Engineer: The target is the molybdopterin synthase sulfur carrier subunit from leotiomyceta: MNKNSMYYLNHIASALMVVMISAKVPAGHFKILYFASAASYTSKDYDVLPAPLPIAELFRTLEERYAGMESKVLGSCLVTVNLVYVDMPENADESEFVIKDGDEVAIIPPVSSG

The starting binder is: DKLSEEAIELFKTLKNIPRLEKIFEKLQEEYLEKIEASKNNPPNEPEPPEIEKLAKNLKRVKAVLKEHSEKFRKELEKVKKAVDDN

Modelled complex:
Amino acid sequence: MNKNSMYYLNHIASALMVVMISAKVPAGHFKILYFASAASYTSKDYDVLPAPLPIAELFRTLEERYAGMESKVLGSCLVTVNLVYVDMPENADESEFVIKDGDEVAIIPPVSSG
Amino acid sequence: DKLSEEAIELFKTLKNIPRLEKIFEKLQEEYLEKIEASKNNPPNEPEPPEIEKLAKNLKRVKAVLKEHSEKFRKELEKVKKAVDDN
């Protein structure tokens, strides 16, 4: 058996395990994925945030964690919950949608031509 | 470990592609439903704003998919080179 092949197989398997384990979300939380300028602005691929969270409070919650994010990134982004787009409400009292424990949210702003 | 770090980035990128593809499919399905429903509207009415919003979002997700596909290809070449060099 080639020792170099076992070395690379073990590293590839370890990397897959890290990615699979990092997908786990603690009870009482949801995962939020950052794409494009959202990933650049936060310097992260994702965050784990406490659930439940009304969708109307999402942008304010992100602004508290990342100063300036609402004006710089969130103003024209697509938001999805569990892979389905969600219209962001202008008024918190008009939203019935709540992000729940275990949900996956994605923030998808426009892509620069870069 | 540099190889492990590169493989982690490769798998992160790979995991996002099916997510983005599914988001695109669901947007496209709703877009086509709205287009079909709009055929019942009077022809002199402006197109509903939700159709334009869906089209804009479809273009956005397609661009992010293209970005991820290009990133995946580059990351895969880095991993292949590390394996081939040994």

Analyst: All structures and binding outcomes here are computed, not measured.

Engineer: The first variant is Phe11→Leu/Arg19→Gln/Arg60→Gly. On binder helix 1, Phe11 touches target Ile12, Ala15, Leu16 and Val19, and Arg19 salt-bridges target Glu104. On helix 2, Arg60 hydrogen-bonds to the target's Ser76 backbone and lies against Ile108 and Pro110. What happens?

Analyst: Predicted affinity falls sharply, with no reliable placement of the binder. Losing the salt bridge could matter, as could putting flexible glycine in a helix.

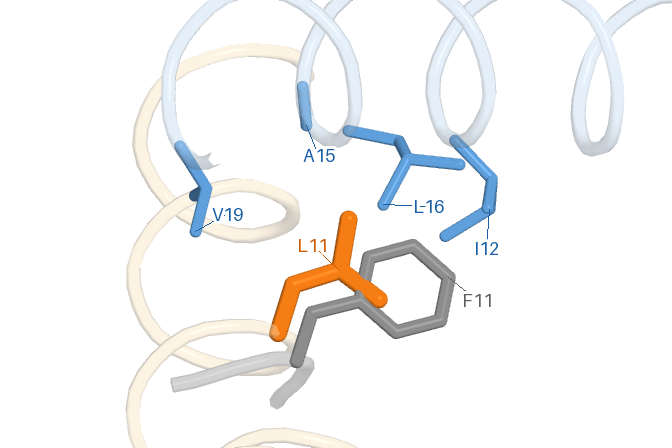
Phe11→Leu beside target Ile12, Ala15, Leu16 and Val19, with the old side chain gray, the new one orange and the target blue. Only one of the repeated predictions is pictured each time, with dashes for its possible hydrogen bonds; the text counts only contacts that most of the models share.

Engineer: What about Lys15→Glu/Glu30→Asp/His68→Arg? Lys15 sits near the target's like-charged Lys31, Glu30 hydrogen-bonds to target Tyr85, and His68 touches target Phe35.

Analyst: It is a predicted loss. Asp30 keeps the hydrogen bond, but Glu15 only grazes Lys31, and Arg68 hardly reaches Phe35. The binder's Lys12 also loses its salt bridge to target Asp45. A charged group may be a poor partner for Phe35's ring.

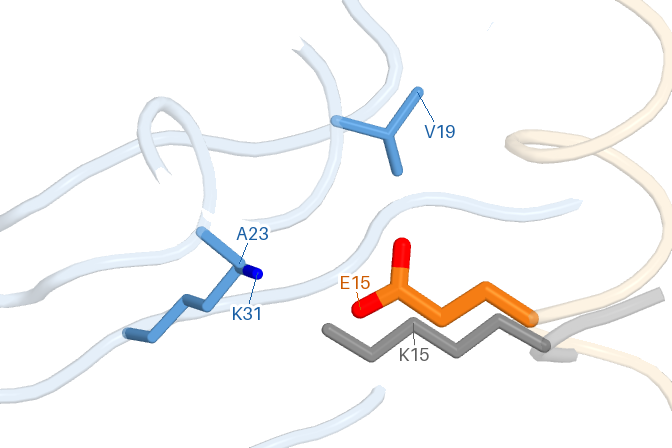
Lys15→Glu near target Val19, Ala23 and Lys31.

Engineer: And Leu27→Glu/Lys53→Leu/Ala82→Asp? Leu27 rests against target Tyr85, Lys53 pairs with target Asp87, and Ala82 has no lasting contact.

Analyst: The predicted loss is large, and no dependable complex emerges. Charge replaces a nonpolar contact and a salt bridge is removed, either of which might be costly.

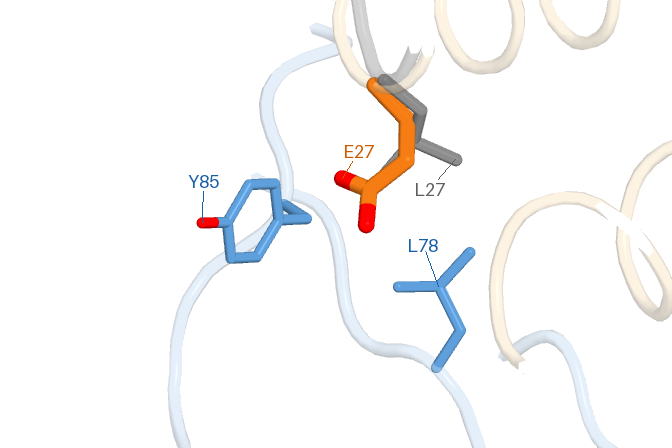
Leu27→Glu overlaid on the earlier pose, near target Leu78 and Tyr85.

Engineer: Next is Ser4→Asn/Lys26→Trp/Ala63→Leu. Ser4 brushes target His11, Lys26 lies along target Leu83 and Val84, and Ala63 meets target Val111.

Analyst: Predicted affinity falls. Asn4 settles against His11, Trp26 shifts to Val84 and Tyr85, and Leu63 stays on Val111. These contacts offer no clear explanation.

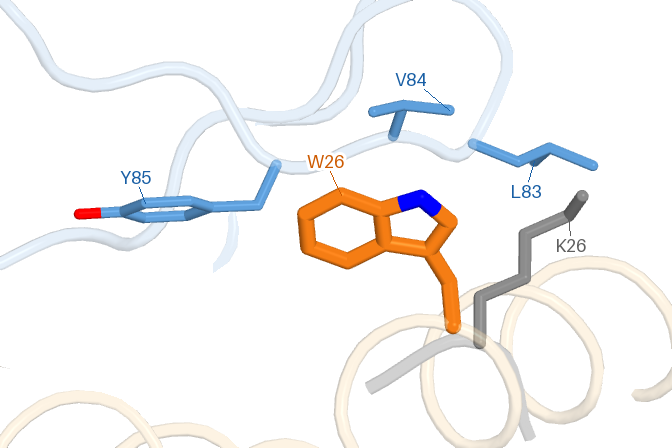
Lys26→Trp beside target Leu83, Val84 and Tyr85.

Engineer: How does Phe11→Val/Arg60→Val/His68→Leu fare? Phe11 faces the target helix around Ala15, Arg60 reaches from target Ser76 to Pro110, and His68 meets target Phe35.

Analyst: Predicted affinity rises, making this the best design so far. Val11 retains Ala15, Leu16 and Val19, Val60 sits against Ile108 and Pro110, and Leu68 stays on Phe35. The binder's Leu20 and Val64 now reach Ile108 too. Compact nonpolar side chains may let these hydrophobic surfaces fit more closely, though no edit can be credited alone.

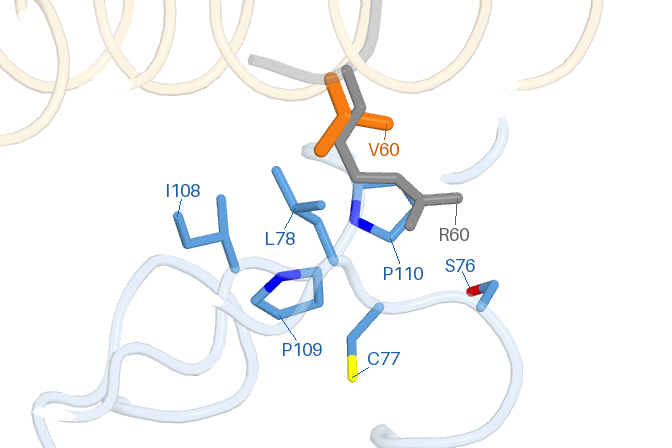
Arg60→Val among target Ser76, Leu78, Ile108 and Pro110.

Engineer: Building on that, what does Leu3→Gln/Lys26→Leu/Val83→Met do? Leu3 touches target Tyr7 and His11, Lys26 target Leu83 and Val84, and the binder's Val83 target Asn4, Tyr7 and Tyr8.

Analyst: The prediction is essentially unchanged. Gln3 loosens its hold, Leu26 keeps Leu83, and Met83 meets Ser5 and Tyr8, with a backbone hydrogen bond to Asn4. The binder's ends seem adaptable. These edits are not kept.

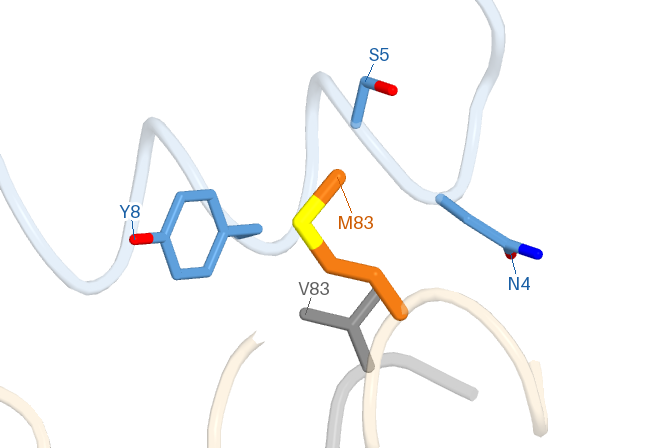
Val83→Met with the old binder overlaid on the new pose, near target Asn4, Ser5 and Tyr8.

Engineer: Consider Ser4→Tyr/Leu20→Val/Ile23→Tyr. Ser4 skims target His11. Midway along helix 1, Leu20 contacts target Phe35 and Ile108, and Ile23 target Thr80 and Leu83.

Analyst: That brings a steep predicted loss and no trustworthy pose. Valine may be too short at 20, or tyrosine too bulky at 23.

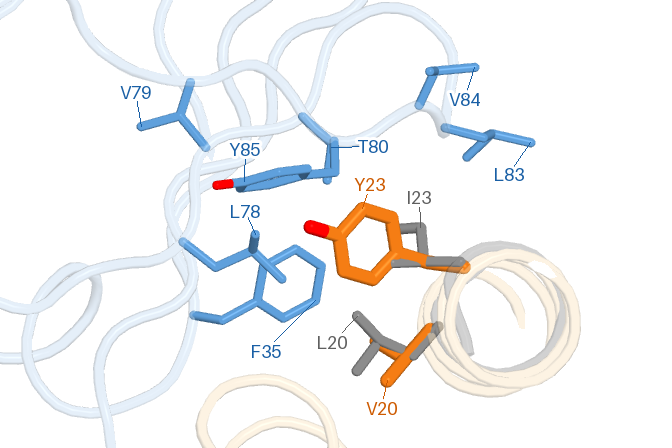
Ile23→Tyr and Leu20→Val overlaid on the earlier pose, near target Phe35, Thr80 and Leu83.

Engineer: What of Leu27→Ser/Lys53→Arg/Glu67→Gln? Leu27 leans on target Tyr85, Lys53 hydrogen-bonds to it and salt-bridges target Asp87, and Glu67 grazes target Ala36 and Val111.

Analyst: Predicted affinity drops far. Ser27 still touches Tyr85 and adds a hydrogen bond, and Gln67 meets Val111, but Arg53 scarcely reaches Asp87. Keeping the charge does not keep the salt bridge, and serine probably covers the ring less well than leucine.

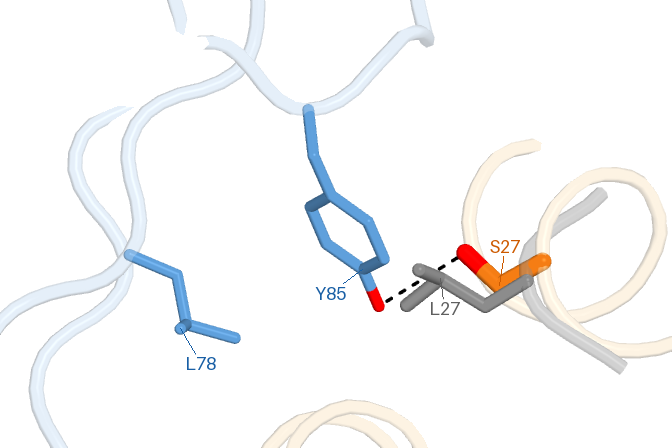
Leu27→Ser beside target Leu78 and Tyr85.

Engineer: And Leu10→Phe/Leu20→Phe/Val79→Ile? Leu10 brushes target Ile12, Leu20 lies against target Phe35 and Ile108, and Val79 touches target Tyr8.

Analyst: A large predicted loss follows. Phe10 meets Ile12 and Phe20 keeps both partners, but Ile79 leaves Tyr8 and the binder's Val60 loses Ile108. The larger ring at 20 may prop the surfaces apart.

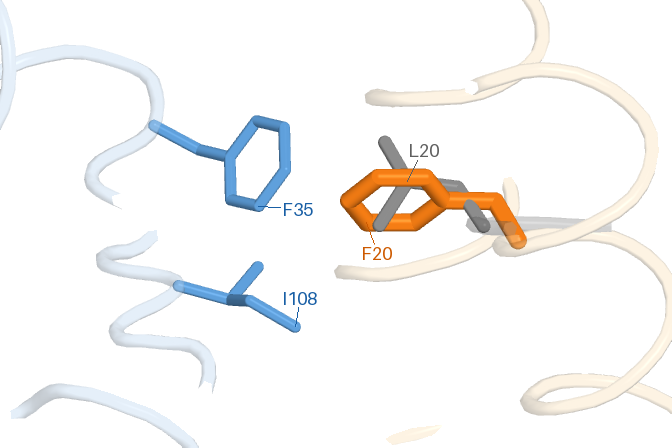
Leu20→Phe beside target Phe35 and Ile108.

Engineer: Now take Leu3→Asn/Lys15→Ile/Asp84→Asn. Leu3 rests on target Tyr7 and His11, while Lys15 skims target Val19 and Ala23, and Asp84 target Asn4.

Analyst: Predicted affinity holds level, so the best design so far stands. Asn3 moves to Tyr8, Ile15 grazes Val19, and Asn84 has no regular partner. Position 3 again appears to accept a polar residue.

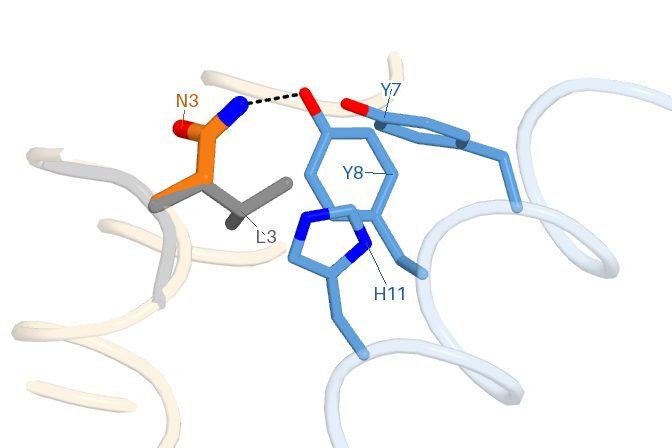
Leu3→Asn near target Tyr7, Tyr8 and His11.

Engineer: How about Ile23→Leu/Lys53→Glu/Leu68→Met? Ile23 contacts target Thr80 and Leu83, Lys53 target Tyr85 and Asp87, and Leu68 target Phe35.

Analyst: The binder has no credible placement, and predicted affinity falls heavily. Glu53 would face the like-charged Asp87, a plausible cause, though the two changes in nonpolar shape may contribute.

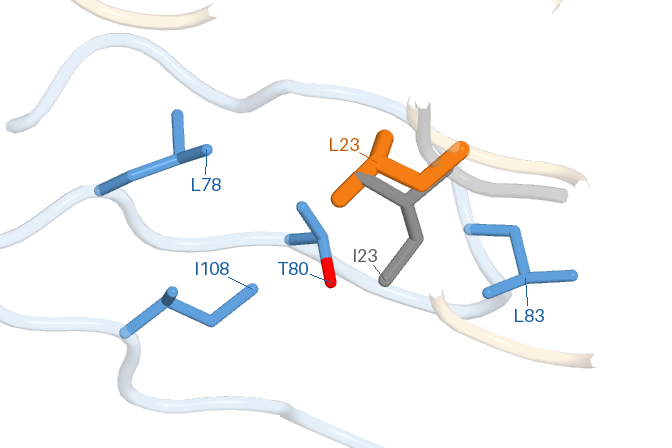
Ile23→Leu among target Leu78, Thr80, Leu83 and Ile108.

Engineer: What comes of Asp1→Glu/Ser4→Asn/Glu67→Asp? Asp1 and Ser4 lightly touch target His11, and Glu67 is at the edge of target Ala36 and Val111.

Analyst: The result is a predicted loss. Glu1 and Asn4 make no steady contact, while Asp67 meets Val111. The binder's Lys53 loses its hydrogen bond to Tyr85, but the cause of the decline is unclear.

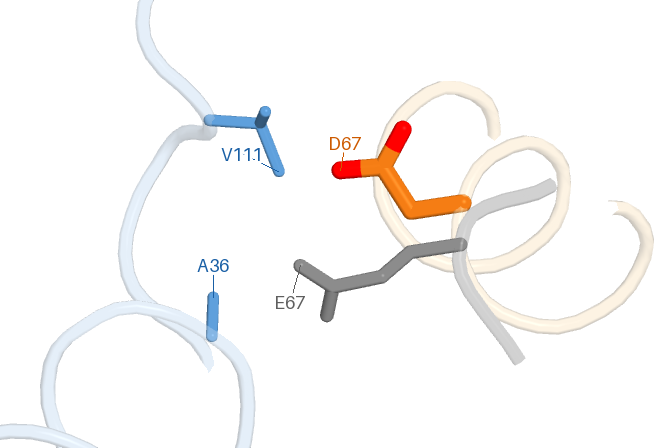
Glu67→Asp near target Ala36 and Val111.

Engineer: And Lys12→Ser/Leu20→Tyr/Leu27→Lys? Lys12 salt-bridges target Asp45, Leu20 meets target Phe35 and Ile108, and Leu27 meets target Tyr85.

Analyst: Predicted affinity plunges, leaving no reliable pose. A bulky, hydroxyl-bearing ring at 20 and a charge at 27 probably disturb the nonpolar contacts there.

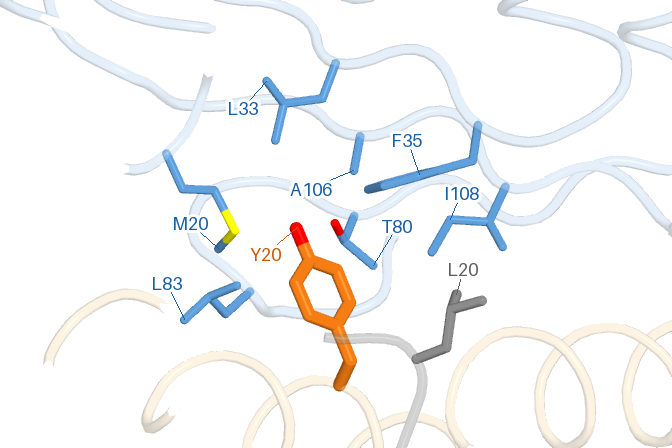
Leu20→Tyr among target Leu33, Phe35, Leu83 and Ile108.

Engineer: Next comes Arg19→Lys/Leu20→Gly/Leu76→Phe. Arg19 lies across target Leu33 and Leu83 and pairs with Glu104, Leu20 contacts target Phe35 and Ile108, and Leu76 has no steady partner.

Analyst: This is a major predicted loss, with the binder's position uncertain. Glycine likely leaves a cavity and weakens the helix, so lysine's own effect cannot be judged.

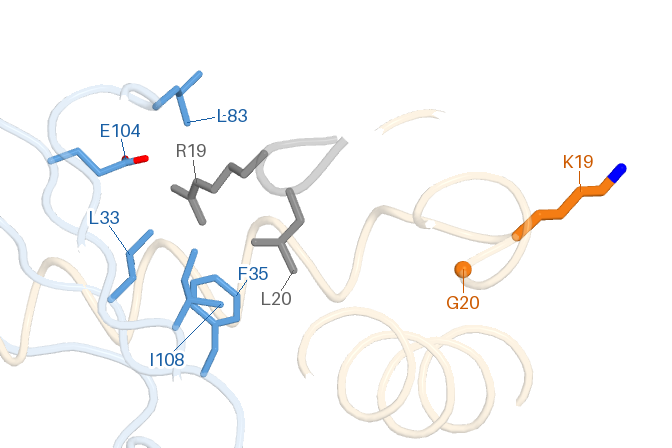
Arg19→Lys and Leu20→Gly overlaid on the earlier pose, near target Leu33, Phe35, Glu104 and Ile108.

Engineer: What about Pro18→Leu/Lys26→Asn/Leu27→Ile? Pro18, within helix 1, has no lasting target contact. Lys26 runs along target Leu83 and Val84, and Leu27 touches target Tyr85.

Analyst: A predicted gain makes this the best design so far. Asn26 hydrogen-bonds to the Leu83 backbone, Ile27 keeps Tyr85, and the binder's Leu54 joins it there. The gain comes despite losing the Lys12 salt bridge and the Lys53 hydrogen bond. Leu18 stays off the target, but replacing proline may steady the helix. Any of these edits could contribute.

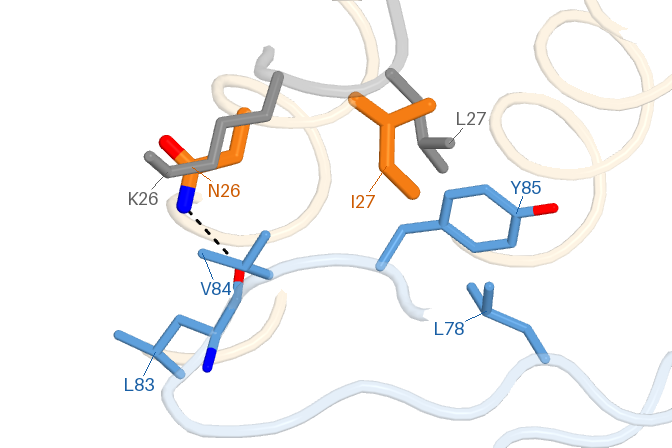
Lys26→Asn and Leu27→Ile beside target Leu83, Val84 and Tyr85.

Engineer: From there, what does Ser4→Thr/Glu30→Met/Ala55→Glu do? Ser4 grazes target His11, Glu30 grazes target Tyr85, and Ala55 has no regular contact.

Analyst: Predicted affinity hardly moves, and the edits are not retained. Thr4 remains marginal and Glu55 stays clear. Met30 lies against Tyr85, and the binder's Lys53 regains its hydrogen bond there, so extra contact need not bring a gain.

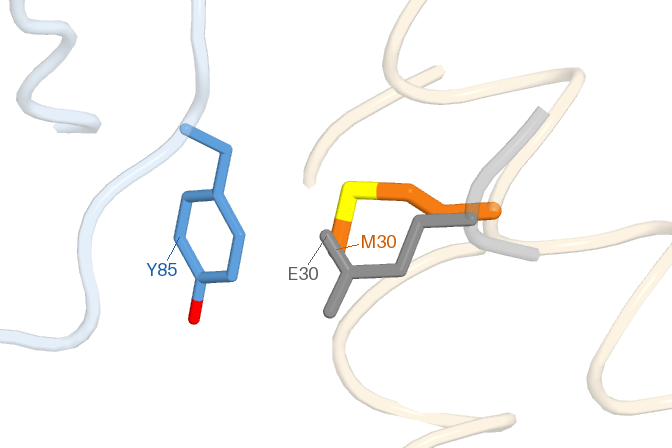
Glu30→Met beside target Tyr85.

Engineer: Which design is best overall?

Analyst: The one carrying Phe11→Val/Pro18→Leu/Lys26→Asn/Leu27→Ile/Arg60→Val/His68→Leu, which has a confidently modelled interface and higher predicted affinity than the start: DKLSEEAIELVKTLKNILRLEKIFENIQEEYLEKIEASKNNPPNEPEPPEIEKLAKNLKVVKAVLKELSEKFRKELEKVKKAVDDN

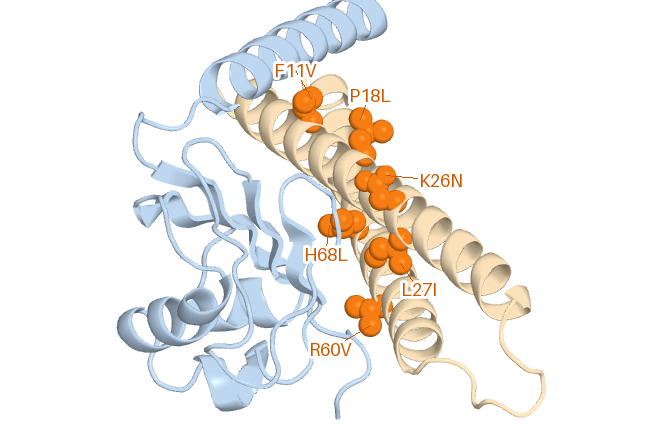
The final complex, with the target pale blue, the binder pale orange and side chains that differ from the start as orange spheres.

Engineer: What does this target want from a binder?

Analyst: The predictions favor modestly sized nonpolar side chains on its hydrophobic surfaces. The binder's Leu20, Val60, Val64 and Leu68 cover the target patch of Phe35, Ile108 and Pro110. Val11 meets the target helix at Ala15, Leu16 and Val19, Ile23 meets target Thr80 and Leu83, and Ile27 meets target Tyr85. Among polar partners, they favor Arg19 for target Glu104, Lys53 for target Asp87 and Asn26 for the target's Leu83 backbone. Position 3 looks more forgiving.

The changes to avoid are shrinking Leu20 or making it aromatic, putting polar or charged residues at 27, and replacing Arg19, Ile23 or Lys53. Every such variant shows a large predicted loss, although each carries other edits that may share the blame.